# Nanobody design against a Bacillota transcription activator effector-binding protein

The target is a transcription activator effector-binding protein from Bacillota, possibly a single domain of it.

Target sequence: MIESGKEFIMENVLSLRKKMTQKELDNQLEKIGEFLQNNGATQAGPIVTVTFGIETKEREPLLDMEILVPMDKELELSGDYVFKPLFRITNAVYARHKGNPADLQRTYNEMILFIQENNLQQITVGYNVLINEPMPGLTLDDMIIDVYIGINPNIL

Starting nanobody, numbered sequentially along the chain: QVQLVESGGGSVQAGGSLRLSCAASGYTSKDNPMAWFRQAPGKGDERVAVIYPAIGITNYADSVKGRFTISQDNAKNTVYLQMNSLKPEDTALYYCASISWTYLGFIIINWGQGTQVTVSS

Folding the sequences together gives this model.
């Protein structure tokens, strides 16, 4: 089911935005988890992942991506980590993807068609809200990812 | 893992035509979009055309609209770029790309090695 006019909000967010390879991404997720634990904080909700663009440097792919991790408290952050007291996606087209993330393009294709059919204007990339995360005993086929795409509001 | 192999490049005089092919092997999905890029001497990469095969959507760079056509043959796992009315400024290394997704919902881009197109005046 694809819905419009949806909103997603998180508070006390650790943001890491960086141009990374896949290998760097896996390392960064582990580091974020260790950082939270070492600072007495816990993840307070689903992680959000975003790809803003692709840079090729002589066809070496670097992805401009962001990881957003909601925390149960405010922390003083430094280095590559930026604190966002509020993260909000408003007036979005929404879809829930159930199943292997390798098939996520099918959900995005349905959303693209919905946007086209309703004459909407996409103004953001897709935001992937990882409702459940991979862990021992959970297969990729069991994953649930909520996708939000920001739409230009018709403000009068 | 997706592997992409381009073919069909070569030399042609201005006004001529060429048809590039991009054969995909390994894991592929009909849902995944495919694109053609080019890199001209001394210039950065330019996305030339994109096809979303599952939904029948195509997009083109302004520089090639009306002259280039992207298409797909799902039976052969092959994407084509028909290039008509070629100009010297179309001279570039042309390469294809496909998109897949990680388990974390990030995009992965798979690139081909490219095929050279040279357009002489």
């Amino acid at each position: 089911m694809i819905e419009s006019g949806k909103e997603f909000i998180m508070e006390n967010v650790l943001s890491l935005r960086k141009k990374m390879t896949q290998k760097e991404l896996d390392n960064q997720l582990e580091k974020i988890g260790e950082f939270l634990q070492n600072n007495g904080a816990t993840q307070a909700g689903p992680i959000v992942t975003v790809t803003f663009g692709i840079e090729t440097k002589e066809r070496e792919p670097l992805l401009d991506m962001e990881i957003l991790v909601p925390m149960d408290k405010e922390l003083e952050l430094s280095g590559d980590y930026v604190f966002k007291p509020l993260f909000r996606i408003t007036n979005a087209v929404y879809a829930r993807h159930k199943g292997n993330p390798a098939d996520l393009q099918r959900t995005y294709n349905e959303m693209i068609l919905f946007i086209q059919e309703n004459n909407l204007q996409q103004i953001t990339v897709g935001y992937n809200v990882l409702i459940n995360e991979p862990m021992p005993g959970l297969t990729l086929d069991d994953m649930i990812i909520d996708v939000y795409i920001g739409i230009n509001p018709n403000i009068l | 893992q997706v592997q992409l192999v381009e073919s069909g490049g070569g030399s042609v005089q201005a006004g001529g035509s060429l048809r590039l092919s991009c054969a995909a092997s390994g894991y592929t999905s009909k849902d995944n979009p495919m694109a053609w890029f080019r890199q001209a001497p001394g210039k950065g990469d330019e996305r030339v055309a994109v096809i979303y095969p599952a939904i029948g959507i195509t997009n083109y760079a302004d520089s090639v609209k009306g002259r280039f056509t992207i298409s797909q043959d799902n039976a052969k796992n092959t994407v084509y770029l028909q290039m008509n009315s070629l100009k010297p400024e179309d001279t570039a290394l042309y390469y294809c790309a496909s998109i897949s997704w990680t388990y974390l919902g990030f995009i992965i881009i798979n690139w081909g090695q490219g095929t050279q197109v040279t357009v002489s005046s």

All structures and binding effects described here are computed, not measured.

## CDR3 and its neighbors

Trial 1 introduces T102N and Y103E into the binder's CDR3, and the predicted effect is positive. Tyr103 hydrogen-bonds to the target's Asp26 and rests against its Pro134 and Leu140, whereas Glu103 keeps only Leu140. Position 102 hardly reaches the target either way. Farther along, the binder's Ile109 and Trp111 gain contacts with the target's Pro61 and Glu60, but the contacts offer no clear explanation. Both mutations are carried forward.

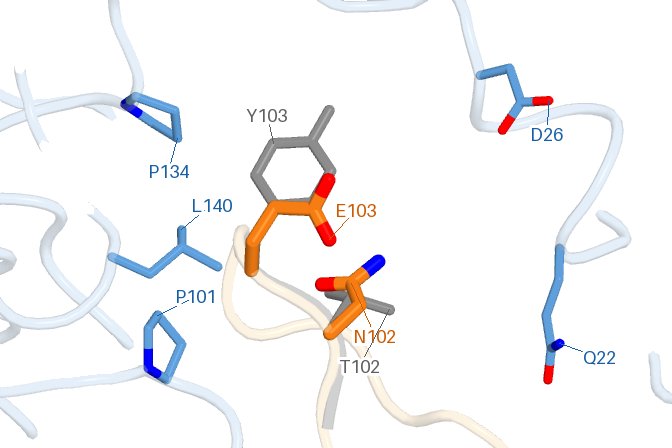
Y103E and T102N, with old side chains gray, new ones orange, and the target's Gln22, Asp26, Pro101, Pro134 and Leu140 blue. Dashes in these pictures mark polar contacts in a single prediction; the text follows the consensus of the predictions, so the two can differ.

Trial 2 adds I55V, E103L, L104I and I107R to that design, with a negative predicted effect. Val55 retains its partners, and Leu103 and Ile104 reach more of the target's nonpolar surface. Arg107 hydrogen-bonds to the target's Thr51 and Gln105 but gives up its Ile54. In CDR2, the binder's Tyr52 and Ile57 lose their contacts, which may outweigh the additions.

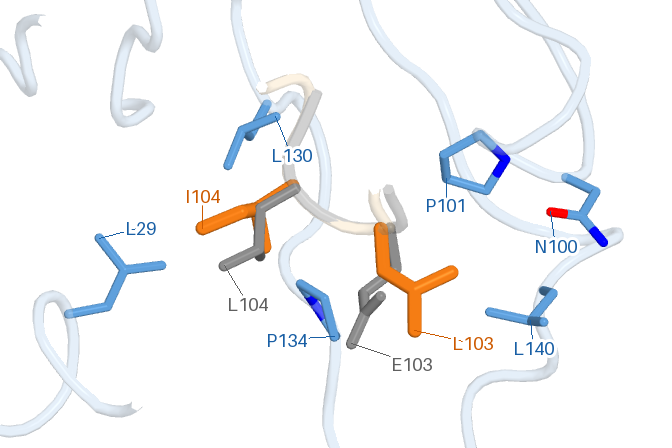
L104I and E103L near the target's Leu29, Pro101, Leu130, Pro134 and Leu140.

Trial 3 combines D31S, I55T, W101F and N102G. The predicted effect is strongly negative, and no reliable binding pose emerges. In the best design so far, CDR1's Asp31 forms a salt bridge with the target's Arg106, while CDR3's Trp101 lies against the target's Leu104, Gln105 and Tyr108 and hydrogen-bonds to Gln105. Serine lacks the charge and phenylalanine the hydrogen-bond donor, so either could contribute.

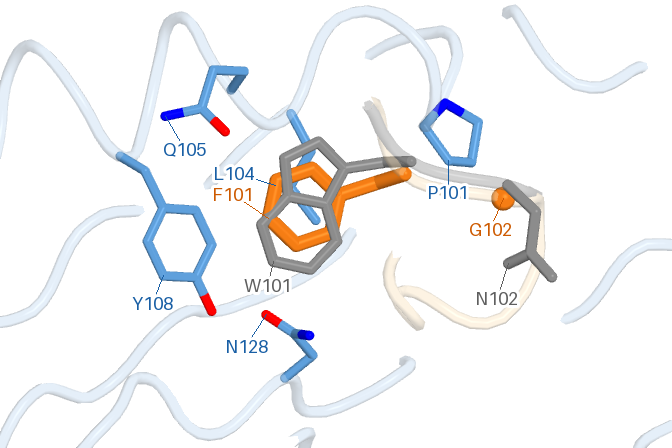
W101F and N102G beside the target's Pro101, Leu104, Gln105, Tyr108 and Asn128.

For trial 4, N102S, E103W and F106Y together have a large negative predicted effect. Phe106 sits among the target's Leu25, Thr49, Met65 and Ile67. Tyr106 leaves Thr49 and Ile67 and hydrogen-bonds to the target's Asp26, suggesting that its hydroxyl draws the ring away from a mostly nonpolar pocket. Trp103 adds contact with the target's Pro134, while the binder's Trp111 loses two partners.

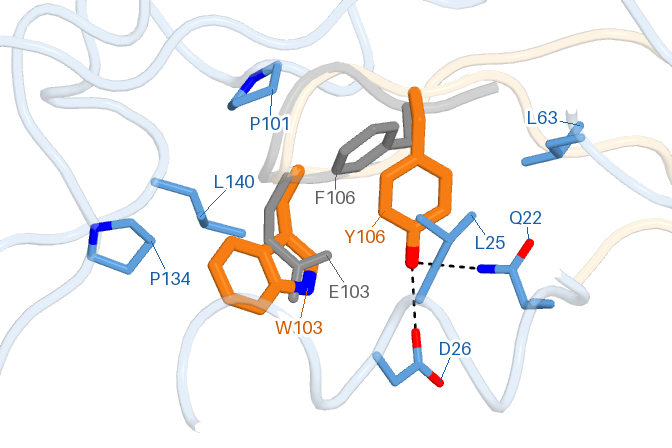
F106Y and E103W with the target's Gln22, Leu25, Asp26, Leu63, Pro134 and Leu140.

Trial 5 installs three aromatic residues, I55F, L104F and I109Y, and the predicted effect is negative. Phe55 keeps the same neighbors, and Phe104 adds the target's Leu130 and Pro134. Tyr109 trades the target's Ile54 and a backbone hydrogen bond to its Gln22 for a bond to its Thr56. The binder's framework residue Asp45 loses its own bond to Thr56, so the larger ring may simply displace an existing interaction.

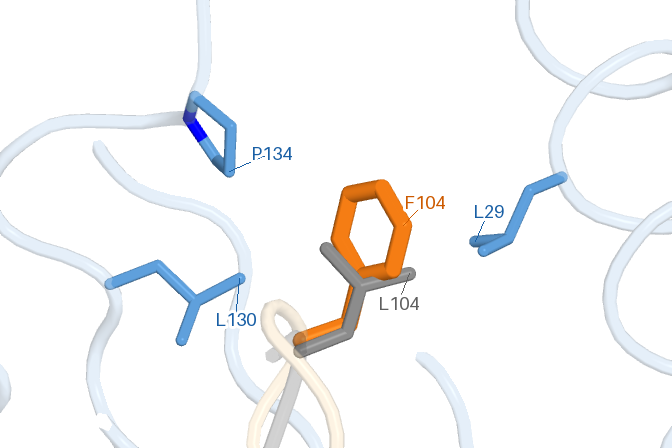
L104F against the target's Leu29, Leu130 and Pro134.

## CDR1 and the CDR3 contacts around position 106

In trial 6, D31Y, I99Q, N102Q and I109L give a strongly negative predicted effect. Tyr31 preserves the packing and the backbone hydrogen bond to the target's Asn109 but cannot form the salt bridge with its Arg106, a plausible cost. Both glutamines merely graze the target. Leu109 loses the backbone bond to the target's Gln22, and the binder's Asp45 and Trp111 let go of the target's Thr56.

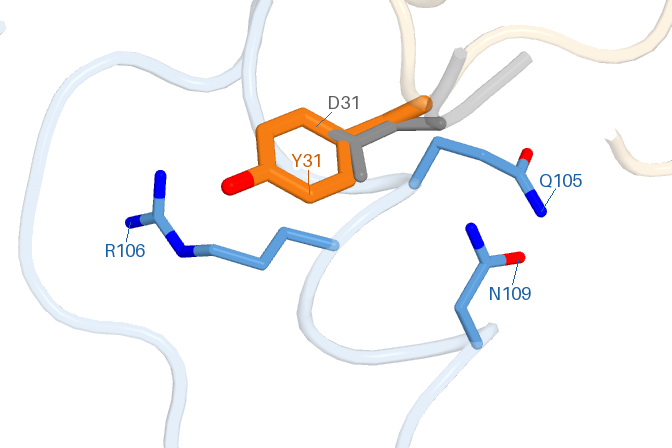
D31Y beside the target's Gln105, Arg106 and Asn109.

Trial 7 makes N32Q, I57E, N102D and F106L, for a large negative predicted effect. The smaller Leu106 no longer reaches the target's Ile67 and may underfill the pocket. Glu57 largely withdraws from the target's Gln116. Gln32 settles against the target's Gln105 as the binder's Asp31 loses that packing, and Asp102 stays peripheral.

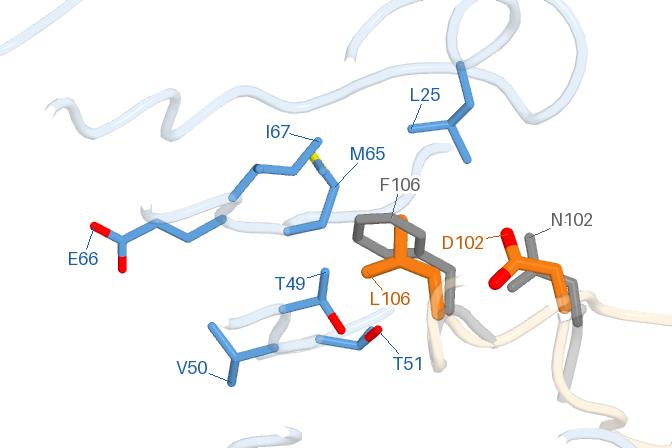
F106L and N102D with the target's Leu25, Thr49, Thr51, Met65 and Ile67.

With I55H, N102M and F106V in trial 8, the predicted effect is strongly negative and the binder has no dependable pose. Valine is much shorter than the phenylalanine it replaces. Histidine puts a polar ring where Ile55 meets the target's Asn109, Ile112 and Leu113. Two largely hydrophobic contacts are probably disturbed at once.

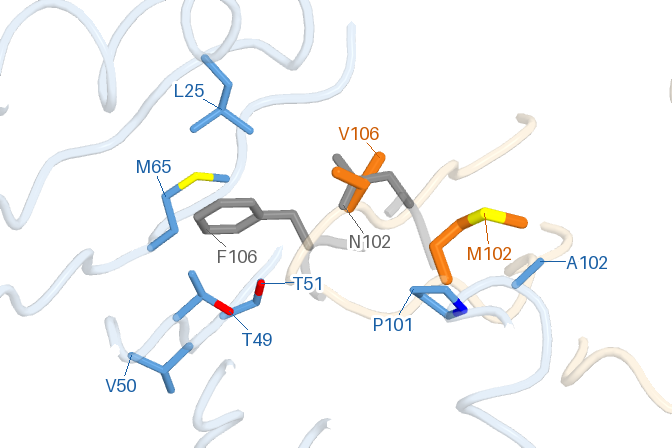
F106V and N102M, laid onto the earlier design's pose, with the target's Leu25, Thr49, Met65, Pro101 and Ala102.

## CDR2 and the span of CDR3

Trial 9 brings in I55M, I107Q and I109F, whose predicted effect is negative. Met55 touches only the target's Ile112, and the binder's Tyr52 and Ile57 lose their contacts too. Gln107 gains a backbone bond to the target's Thr51 but leaves its Ile54, while Phe109 keeps the same partners. The binder's Lys30 also approaches the target's Arg106, so charge repulsion may compound the thinner packing.

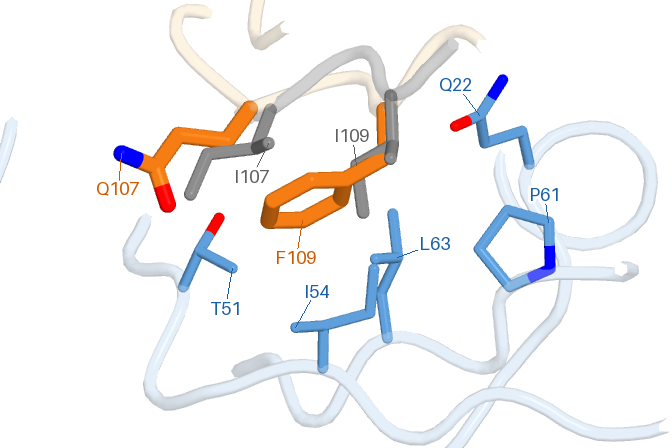
I109F and I107Q near the target's Gln22, Thr51, Ile54, Pro61 and Leu63.

The mutations of trial 10 are P33W, Y52F, I55L and I108V, and their predicted effect is large and negative. Phe52 loses the target's Ile112, and Leu55 retains only its Leu113. The binder's Ile57 also comes away, so CDR2 appears to loosen its hold on this helix. Trp33 and Val108 find no new partners.

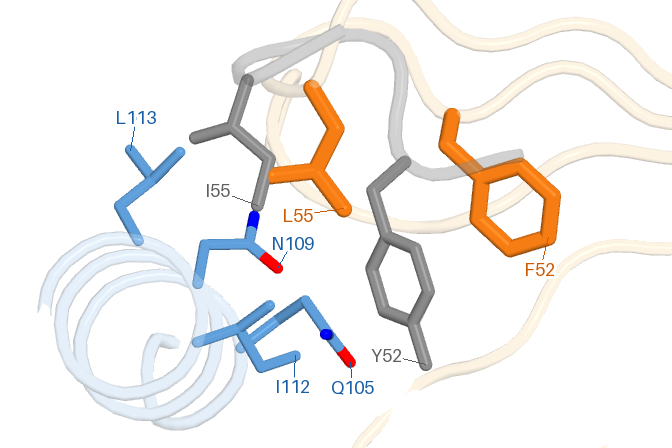
I55L and Y52F facing the target's Gln105, Asn109, Ile112 and Leu113.

Trial 11 pairs I57Y with W101S. The predicted effect is strongly negative, and the pose shifts. Ser101 hydrogen-bonds to the backbone of the target's Pro101 but abandons its Leu104, Gln105 and Tyr108. Tyr57 makes no stable contact. One small polar interaction seems a poor substitute for the broad indole ring, although the two mutations cannot be separated.

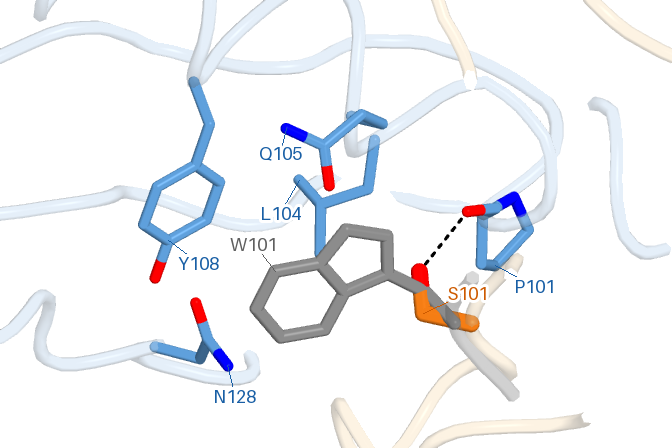
W101S with the target's Pro101, Leu104, Gln105, Tyr108 and Asn128.

Trial 12 makes S29N, N32D and I107P, and the predicted effect is positive. Pro107 keeps the target's Thr51 and Ile54 and adds its Leu63; the proline ring may also steady CDR3. In CDR1, Asn29 hydrogen-bonds to the backbone of the target's Ala102, where serine had no lasting contact, while Asp32 only brushes the surface. All three mutations join the best design so far.

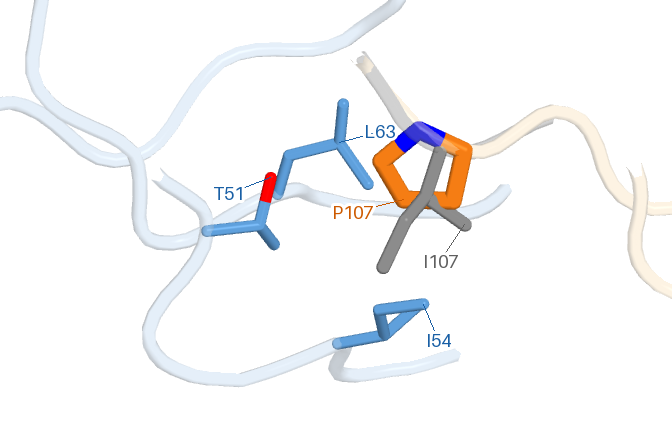
I107P against the target's Thr51, Ile54 and Leu63.

## CDR3 positions 101 to 109 and the flanking loops

For D31Q, I55Y, E103W and I109L in trial 13, the predicted effect is strongly negative, with no trustworthy pose. Glutamine removes the charge that pairs with the target's Arg106. Tyrosine and tryptophan add bulk where the binder meets the target's Ile112 and Pro134, respectively. Without a pose, these remain only possible causes.

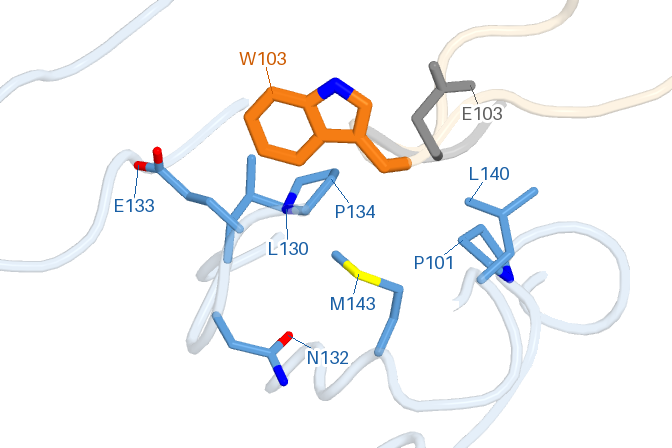
E103W near the target's Pro101, Leu130, Glu133, Pro134 and Leu140.

Trial 14 combines P33A, L104R, I108K and I109V, giving a positive predicted effect. The binder's Leu104 touches the target's Leu29 and Pro134 and makes a backbone bond to its Thr49. Arg104 exchanges these for a salt bridge with the target's Asp26, and that charge pairing may be worth more than the lost packing. Val109 keeps its partners, and Ala33 and Lys108 make only glancing contact. The binder's Ile57 gains the target's Ile112 and Leu113, though Asn29 loses its hydrogen bond. All four mutations are kept.

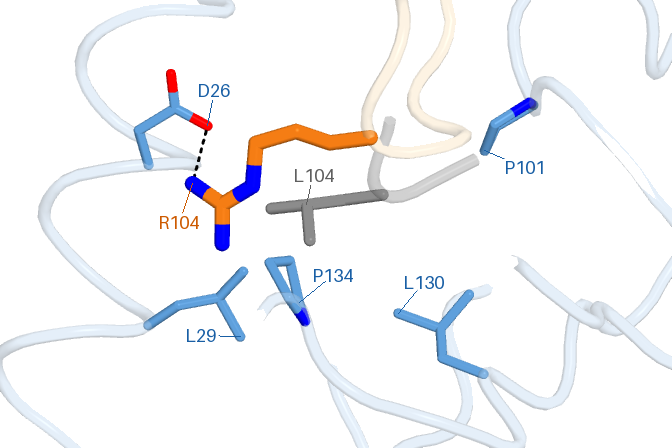
L104R with the target's Asp26, Leu29, Pro101, Leu130 and Pro134.

Trial 15 applies Y52F, I55L, E103Q and K108Q to this design, and the predicted effect is large and negative. Leu55 holds all three partners this time, but Phe52 again leaves the target's Ile112, and the binder's Ile57 loses the target's Ile112 and Leu113. Gln103 keeps the target's Leu140, and Gln108 drifts clear. As in trial 10, weaker CDR2 packing is a reasonable suspect.

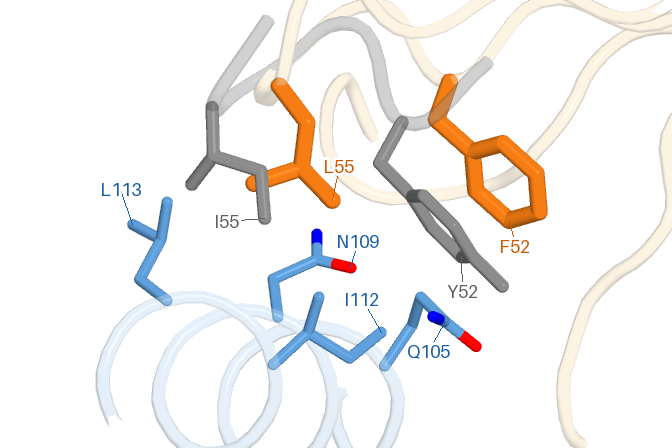
I55L and Y52F beside the target's Gln105, Asn109, Ile112 and Leu113.

In trial 16, D31E, W101I, G105W and V109M have a strongly negative predicted effect and yield no credible pose. Glutamate preserves the charge at 31, but isoleucine removes the ring and hydrogen-bond donor at 101. The binder's Gly105 lies close to the target's Pro101, Leu104, Asn128 and Ile145, where a tryptophan probably lacks room.

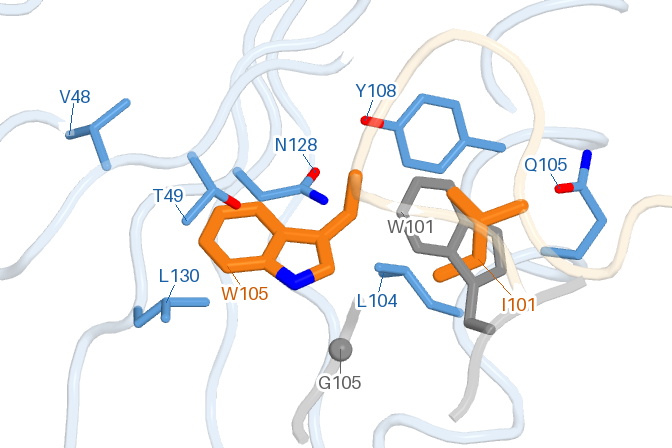
W101I and G105W, laid onto the earlier design's pose, with the target's Thr49, Leu104, Gln105, Tyr108 and Asn128.

Trial 17 makes I57N, N102G and R104L, with a negative predicted effect. The binder's restored Leu104 regains its earlier contacts but forfeits the salt bridge to the target's Asp26. Asn57 hydrogen-bonds to the target's Gln116 in place of hydrophobic packing, and Gly102 loses a backbone-to-backbone bond with the target's Ala102. The result is consistent with a useful Arg104 but does not isolate it.

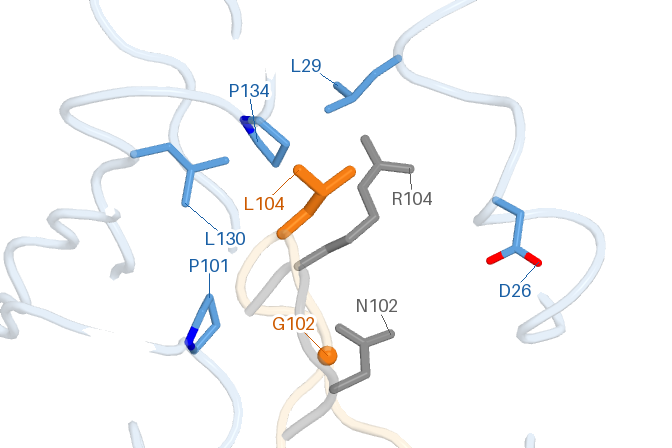
R104L and N102G near the target's Asp26, Leu29, Pro101, Leu130 and Pro134.

## The whole interface

The best design overall comes from trial 14 and carries S29N, N32D, P33A, T102N, Y103E, L104R, I107P, I108K and I109V. Its predicted improvement over the start is large, and its interface is modelled with confidence.

Final nanobody: QVQLVESGGGSVQAGGSLRLSCAASGYTNKDDAMAWFRQAPGKGDERVAVIYPAIGITNYADSVKGRFTISQDNAKNTVYLQMNSLKPEDTALYYCASISWNERGFPKVNWGQGTQVTVSS

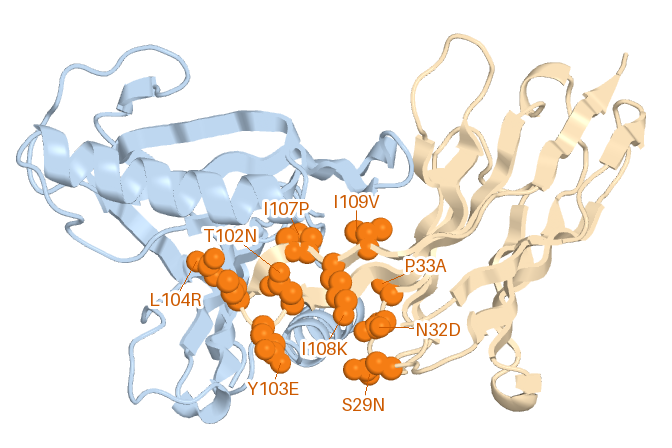
The final complex, with the target pale blue, the binder pale orange and side chains that differ from the start as orange spheres.

Every trial changes several residues, so the preferences of single positions are inferences. Along the target helix from Leu104 to Gln116, the predictions favor the binder's Trp101 for broad packing and a hydrogen bond, Asp31 opposite the target's Arg106, and CDR2's Tyr52, Ile55 and Ile57 around the target's Ile112 and Leu113. Every set of mutations that replaces one of these five has a negative predicted effect.

Elsewhere in CDR3, the predictions favor Phe106, which ends up against the target's Leu25, Leu29, Thr49 and Leu130, and a positive charge at 104 facing the target's Asp26. They also favor compact nonpolar residues, Pro107 and Val109, over the target's Thr51, Ile54, Pro61 and Leu63. The binder's Asn102 supplies a backbone bond, Glu103 touches the target's Leu140, and framework residues Asp45, Tyr95 and Trp111 meet the target's Thr56.

The predictions argue against shrinking the aromatic residues at binder positions 101 and 106, adding a hydroxyl at 106, crowding Gly105 or removing the charge at 31. Larger hydrophobic side chains at 103, 104 or 109 bring no predicted gain in the combinations tried, even when they touch more of the target.